The target is the putative catalytic core domain of a MazG NTP pyrophosphohydrolase from an Archaeoglobales archaeon. The site is a largely helical surface mixing hydrophobic and charged side chains, and the binder is a 74-residue minibinder.

Target sequence: MKDILGKAVEEWGVNVNLWVFVEEVGELVKEIAKAVRYEPNYNKIIEEVADVEIALELLKIIFKLDQEHIERIKKDKIERLKERLEAVES

Starting binder sequence: NIDEEAKVVEVFGELLARLAKIMRSDSPEKKEKVIKEQEETLSNSNISEEDKDRILDTLIEIYEELEKILKKLQ

Predicted complex (target, then binder):
């Protein structure tokens, strides 16, 4: 996966691939809003979720982000969310 | 209400995707066409003028911040 995405960044450059990320986010936002207004199109939503997940991997390559650091931040944020939920449930 | 908020979000998502298409294009003719389509979509949207202004301000901010990032990565 990363080897192919790294080649895409080399072939088309950072600019194009950064805007791919923005485009896929816009498409997902649009599909979620349509699902609220109309009958949900689950296949389309799944497709856009997959597109955004791939685009996030492109973003990590472009900015050279450390995956272990991301995982630590996610763990910390989930623990804080758990604490907030426990406070509400009292 | 939820339907009204979802309509604003739908317009925003569509315009954000179109902004990205504009920025990916090397063709000035394609850029101008997409910009006009973006303006028409917003003008014809059935959302408040306040929401139209907020969407435009947000899109401009996103464009400006991404261009700063791209200059740093160059």
């Amino acid at each position: 996966m990363k080897d192919i995405l790294g080649k895409a960044v080399e072939e088309w450059g950072v600019n194009v691939n950064l805007w791919v990320f923005v485009e896929e986010v816009g498409e997902l936002v649009k599909e979620i809003a349509k699902a609220v207004r109309y009958e949900p199109n689950y296949n389309k939503i799944i497709e856009e979720v997959a597109d955004v997940e791939i685009a996030l991997e492109l973003l990590k390559i472009i900015f050279k982000l450390d995956q272990e650091h991301i995982e630590r931040i996610k763990k910390d944020k989930i623990e804080r969310l758990k604490e907030r939920l426990e406070a509400v449930e009292s | 209400n939820i339907d009204e908020e979802a309509k604003v979000v739908e317009v925003f998502g569509e315009l954000l995707a179109r902004l990205a298409k504009i920025m990916r294009s090397d063709s000035p003719e394609k850029k101008e066409k997409v910009i006009k389509e973006q303006e028409e979509t917003l003008s014809n949207s059935n959302i408040s003028e306040e929401d139209k202004d907020r969407i435009l301000d947000t899109l401009i901010e996103i464009y400006e911040e991404l261009e700063k990032i791209l200059k740093k990565l160059q």

Every structure, gain, loss and neutral effect below is computed rather than measured. Each mutant is built on and compared with the incumbent, the best design so far. Residues belong to the binder unless marked as the target's.

Once I2→V/F12→I is in the sequence, predicted affinity is lower. Both changes shrink hydrophobic side chains in helix 1. Neither this mutant nor the starting design can be placed reliably on the target, so contacts offer no explanation, and the start remains the incumbent.

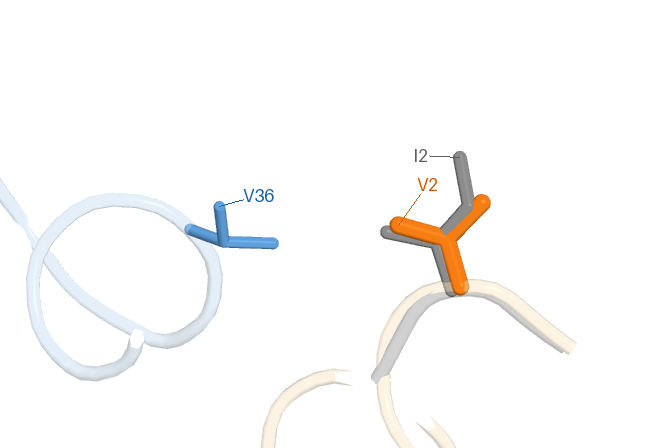
I2→V near target V36, with the old side chain gray, the new one orange and target residues blue. Only one of the repeated predictions is pictured each time, with dashes for its possible hydrogen bonds; the text counts only contacts that most of the models share.

V9→I/A20→T makes predicted binding weaker. Both side chains in helix 1 grow, and threonine adds a hydroxyl, but the placement is still too uncertain to interpret. The pair is dropped.

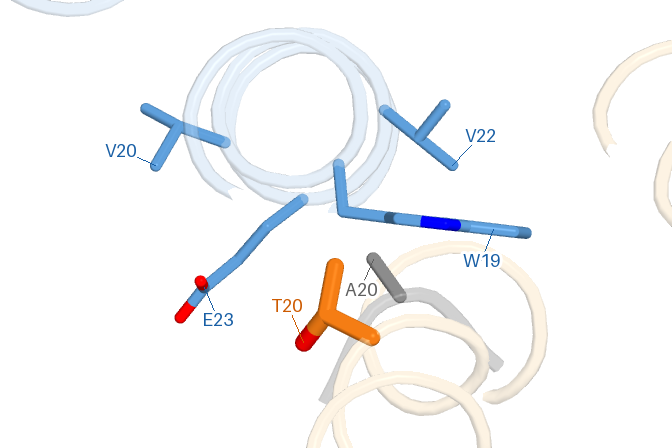
A20→T with target W19, V20, V22 and E23.

According to the prediction, D3→T/R24→F makes the binder worse at holding the target. Helix 1 gives up a negative and a positive charge. With no dependable model of the complex, the cause is unknown, and the start stays.

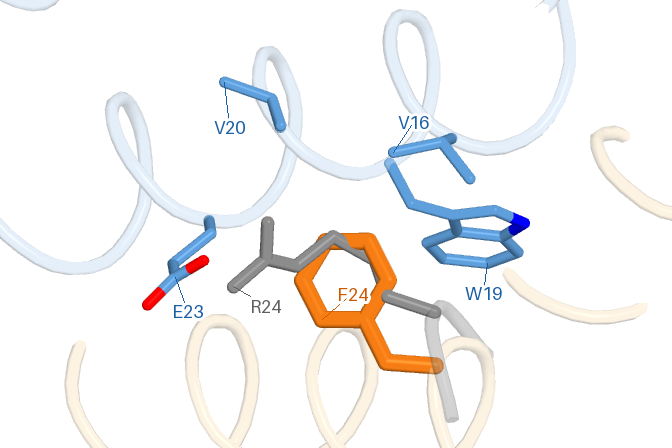
R24→F with target V16, W19, V20 and E23.

For E10→W/A17→Q, computed affinity declines from the incumbent's. Both put larger side chains on helix 1, though no trustworthy binding geometry emerges to show whether bulk matters. Neither is kept.

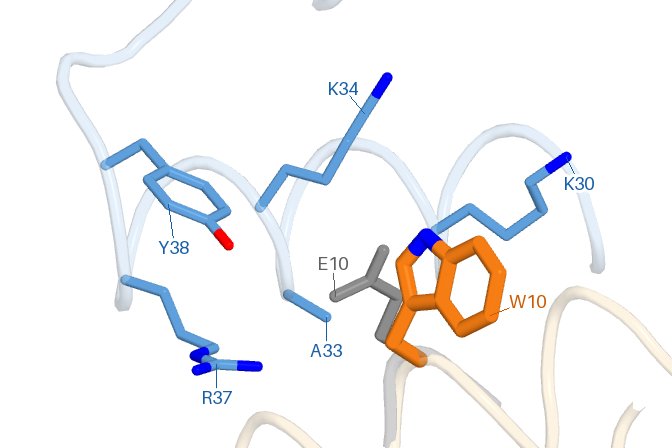
E10→W with target K30, A33, K34, R37 and Y38.

The predicted outcome of L19→M/Y63→M is a gain in binding. The binder now settles into a credible position, with M19 in helix 1 resting against target W19 and M63 in helix 3 grazing it. Flexible methionines may mold well to the broad tryptophan ring, though their contributions cannot be separated. This mutant becomes the incumbent.

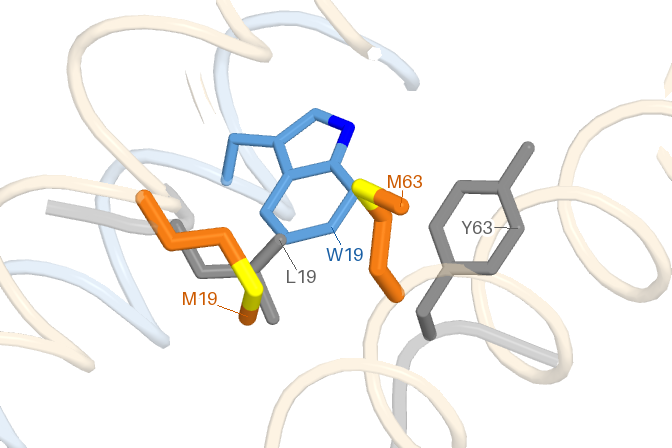
L19→M/Y63→M with target W19.

L16→R/L66→F is flagged as a large predicted affinity loss. In the incumbent, L16 lies against target V22 and G26, and L66 against target W19; in the mutant, the binder's placement becomes unreliable. A charge in a nonpolar patch or a rigid ring in a tight space could be responsible. Both are discarded.

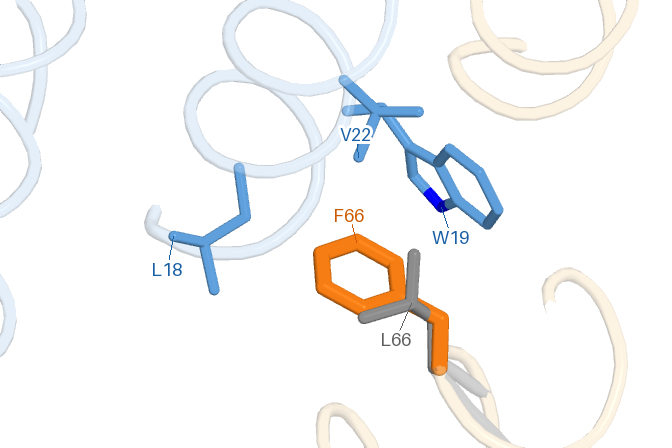
L66→F with target L18, W19 and V22.

With K7→H/E61→K in place, predicted affinity is higher. K7 in helix 1 holds its positive charge close to target R37, whereas the mostly neutral H7 keeps the contact and presumably eases the repulsion. Position 61 in helix 3 has no lasting target contact either way. Both changes are carried forward.

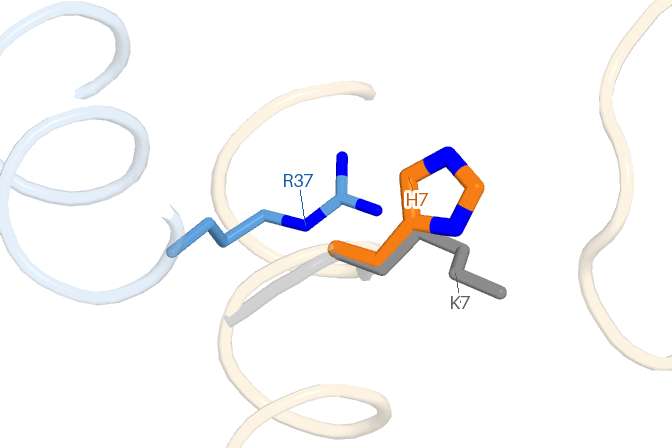
K7→H with target R37.

V9→A/L70→I strengthens modelled binding. V9 leans on target A33, while A9 only brushes target V29 and A33. I70 in helix 3 keeps the leucine's contacts with target N15, L18 and W19. Elsewhere, the R24 backbone gains a hydrogen bond to target N15, and L73 reaches target V14, suggesting that the binder seats itself differently. This is the new incumbent.

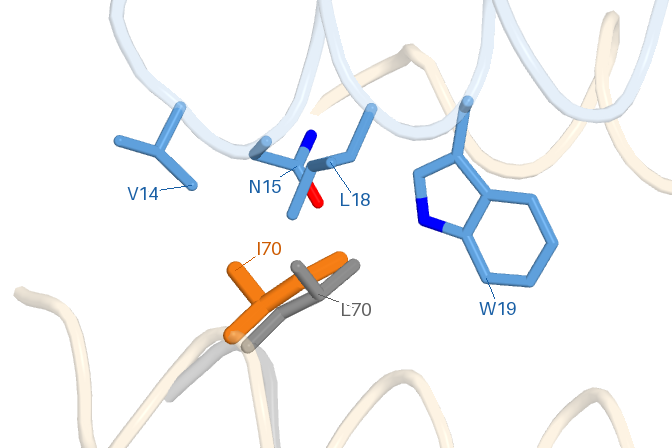
L70→I with target V14, N15, L18 and W19.

E10→W/R24→Q is predicted to loosen the binder's hold. W10 touches target K30 and K34 but forfeits the glutamate's salt bridge to target R37. Q24 replaces a salt bridge to target E23 with a hydrogen bond and loses the backbone bond to target N15. New contacts from H7 to target R37 and M63 to target W19 apparently cannot make up for the lost charge pairs. The incumbent stands.

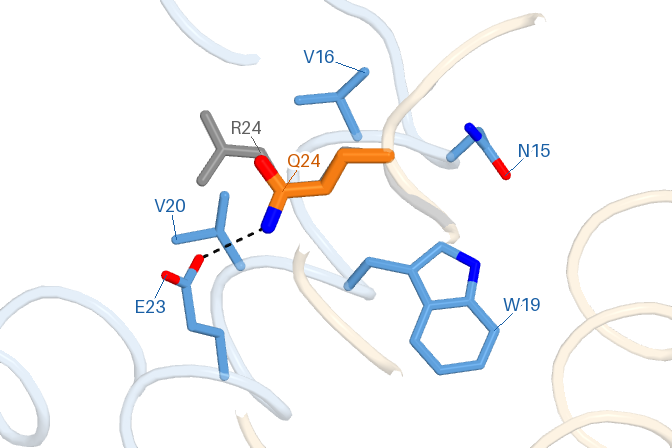
R24→Q with target N15, V16, W19, V20 and E23.

For H7→D/D26→Y, computed affinity falls far below the incumbent's. D7 forms a salt bridge with target R37, but D3 and E10 lose theirs, so another acid may merely compete for the same arginine. In the loop, Y26 loses the aspartate's faint contact with target N15. The mutant is set aside.

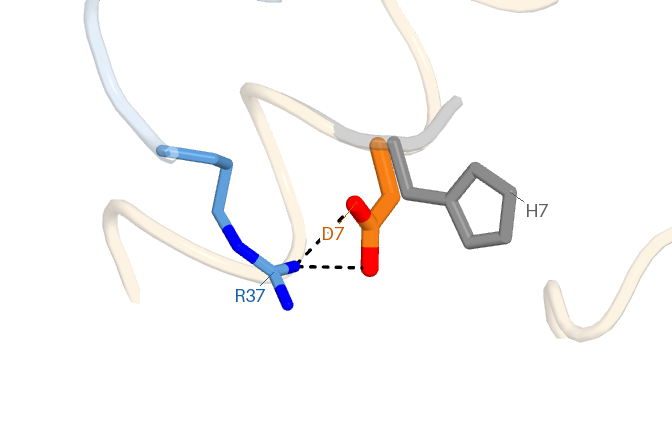
H7→D with target R37.

The expected result of I69→L is a gain in binding. I69 in helix 3 makes no consistent target contact, while L69 meets target F63. This lone change can take the credit: moving the branch point outward probably lets the side chain reach the aromatic ring. L69 joins the incumbent.

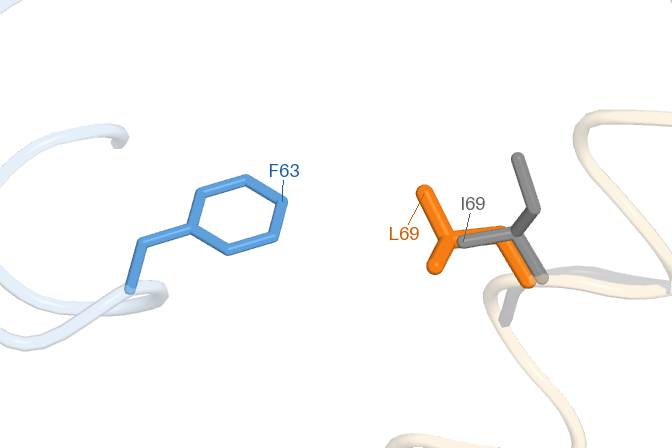
I69→L with target F63.

The prediction flags A6→E/M19→L as a large affinity loss. E6 in helix 1 still touches target V36 and R37, and L19 still touches target W19, so the contacts do not explain the drop. Glutamate may be too large or polar for the alanine's place, or leucine may fit the ring less well. Neither is retained.

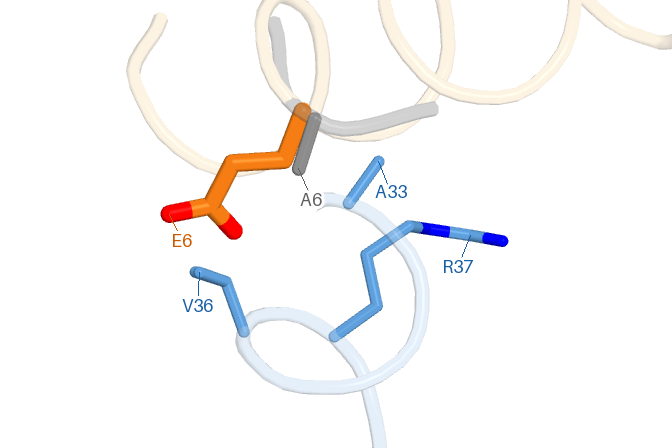
A6→E with target A33, V36 and R37.

Once G13→K/R24→I is introduced, predicted affinity is far lower, and the complex can no longer be modelled with confidence. G13 in helix 1 skims target G26, E27, V29 and K30, where a lysine may not fit. Isoleucine also cannot replace the R24 salt bridge to target E23. The incumbent is unchanged.

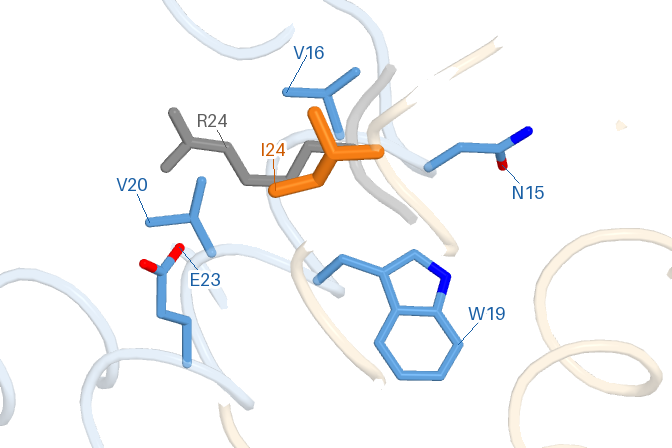
R24→I with target N15, V16, W19, V20 and E23.

K21→S/L69→A weakens predicted binding. K21 in helix 1 lies along target E23, which serine hardly reaches. A69 loses target F63, and M19 also slips off target W19. Shorter side chains seem to leave useful surface uncovered, and the pair is dropped.

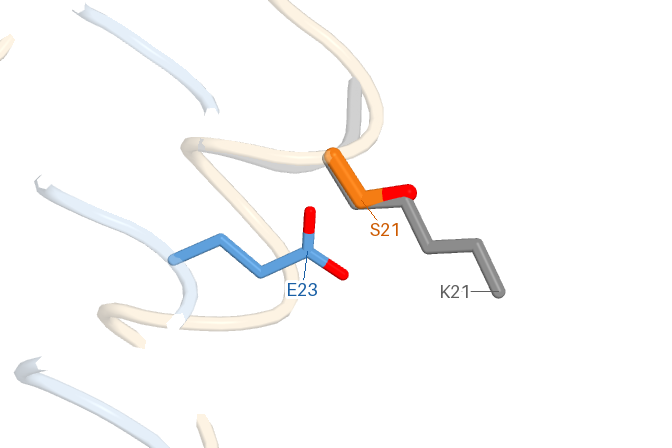
K21→S with target E23.

According to the prediction, E14→Q/M63→Y leaves the binder with a poorer grip. Q14 in helix 1 still touches target K30, and Y63 still touches target W19. R24 even gains contact with target V16, and E67 a hydrogen bond to target W19. The contacts do not account for the decline, though neutralizing an acid beside a lysine may contribute. E14 and M63 stay.

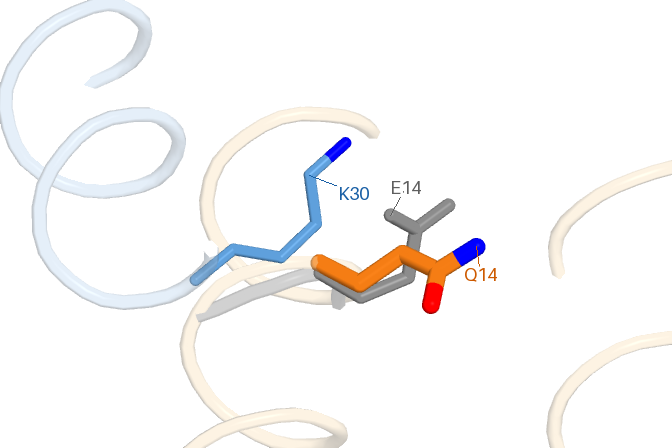
E14→Q with target K30.

For R24→K/L66→M, computed affinity improves on the incumbent's. K24 keeps the salt bridge to target E23 and the contact with target W19, trades target V20 for V16, and bonds through its backbone to target N15. Where L66 touches only target W19, M66 also reaches target L18 and V22, and L69 gains target L18. Fuller hydrophobic coverage is a plausible reason, and both changes are adopted.

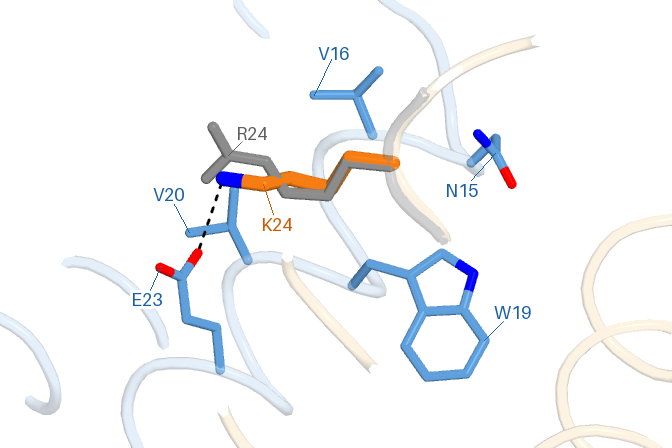
R24→K with target N15, V16, W19, V20 and E23.

The predicted outcome of H7→K/M19→L is a loss of binding. K7 again puts a positive charge beside target R37. L19 keeps the contact with target W19, but L69 loses target L18. Repulsion fits the earlier result at position 7, although the leucine may share the blame. The incumbent holds.

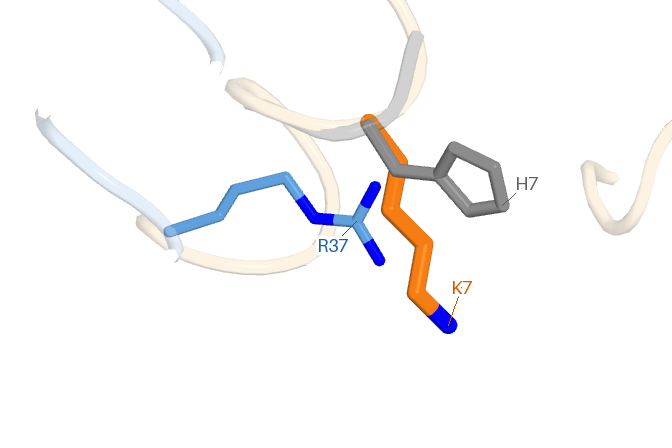
H7→K with target R37.

K24→R/K71→A is flagged as making little difference to predicted affinity. R24 gives up target N15 and V16 and regains target V20, while preserving the salt bridge to target E23. Position 71 in helix 3 has no stable target contact in either form. Either basic residue seems to serve at 24, hinting that M66 drives the earlier gain. The incumbent is kept.

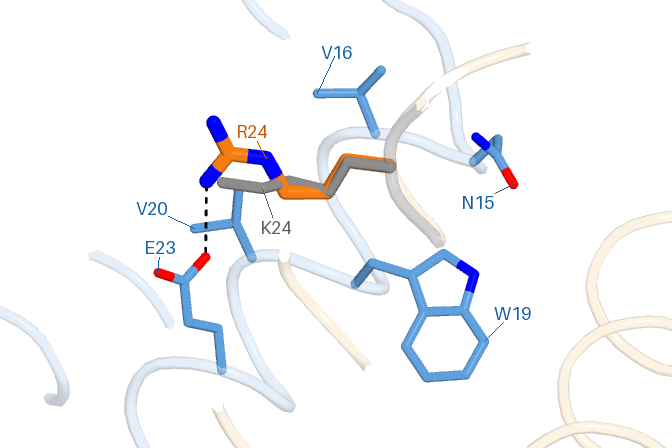
K24→R with target N15, V16, W19, V20 and E23.

With A6→V/L73→E in the sequence, predicted affinity is far lower. V6 adds target A33 to the alanine's contacts with target V36 and R37, and E10 also reaches target A33. E73 in helix 3 still lies against target V14 and F63, but now brings a charge to that nonpolar patch. That mismatch or crowding at position 6 could explain the loss, and neither change is kept.

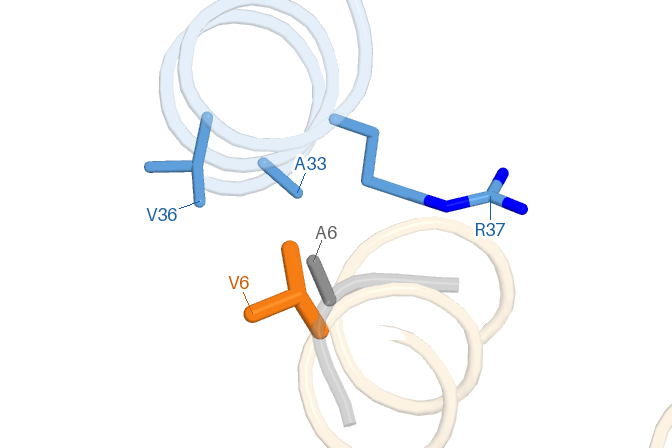
A6→V with target A33, V36 and R37.

The best design overall is the incumbent established by R24→K/L66→M, which also carries K7→H/V9→A/L19→M/E61→K/Y63→M/I69→L/L70→I. It is predicted to bind far better than the start, through a confidently modelled interface.

Final binder sequence: NIDEEAHVAEVFGELLARMAKIMKSDSPEKKEKVIKEQEETLSNSNISEEDKDRILDTLIKIMEEMEKLIKKLQ

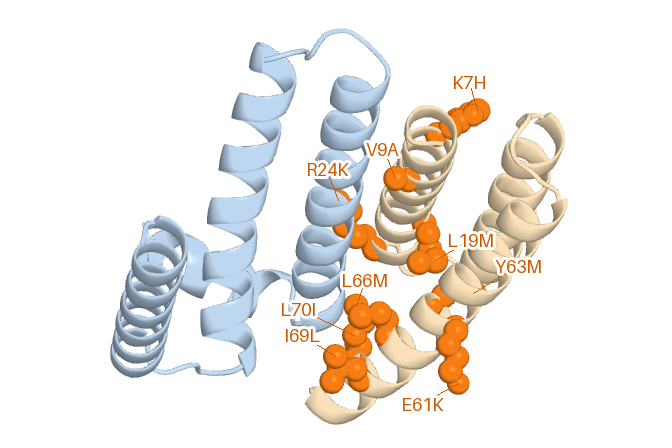
The whole final complex, with the target pale blue, the binder pale orange and side chains that differ from the start as orange spheres.

The predictions favor a binder that surrounds target W19 with nonpolar side chains: M19, A20 and M23 from helix 1, and M66 and I70 from helix 3. L16 covers target V22 and G26, while L69 and L73 extend the hydrophobic surface over target L18, F63 and V14. The best-isolated preference is leucine over isoleucine at 69.

Around this core, the predictions favor complementary charge: D3 and E10 paired with target R37, a mostly neutral H7 beside them, E14 near target K30, and lysine or arginine at 24 facing target E23. Small residues appear to suit positions 6, 13, 17 and 20, where helix 1 runs close to the target.

They argue against enlarging those small residues, charging positions 16 or 73, removing the positive charge at 24, or placing either charge at 7. Since these cautions come from paired changes, each remains an inference about what the modelled interface prefers.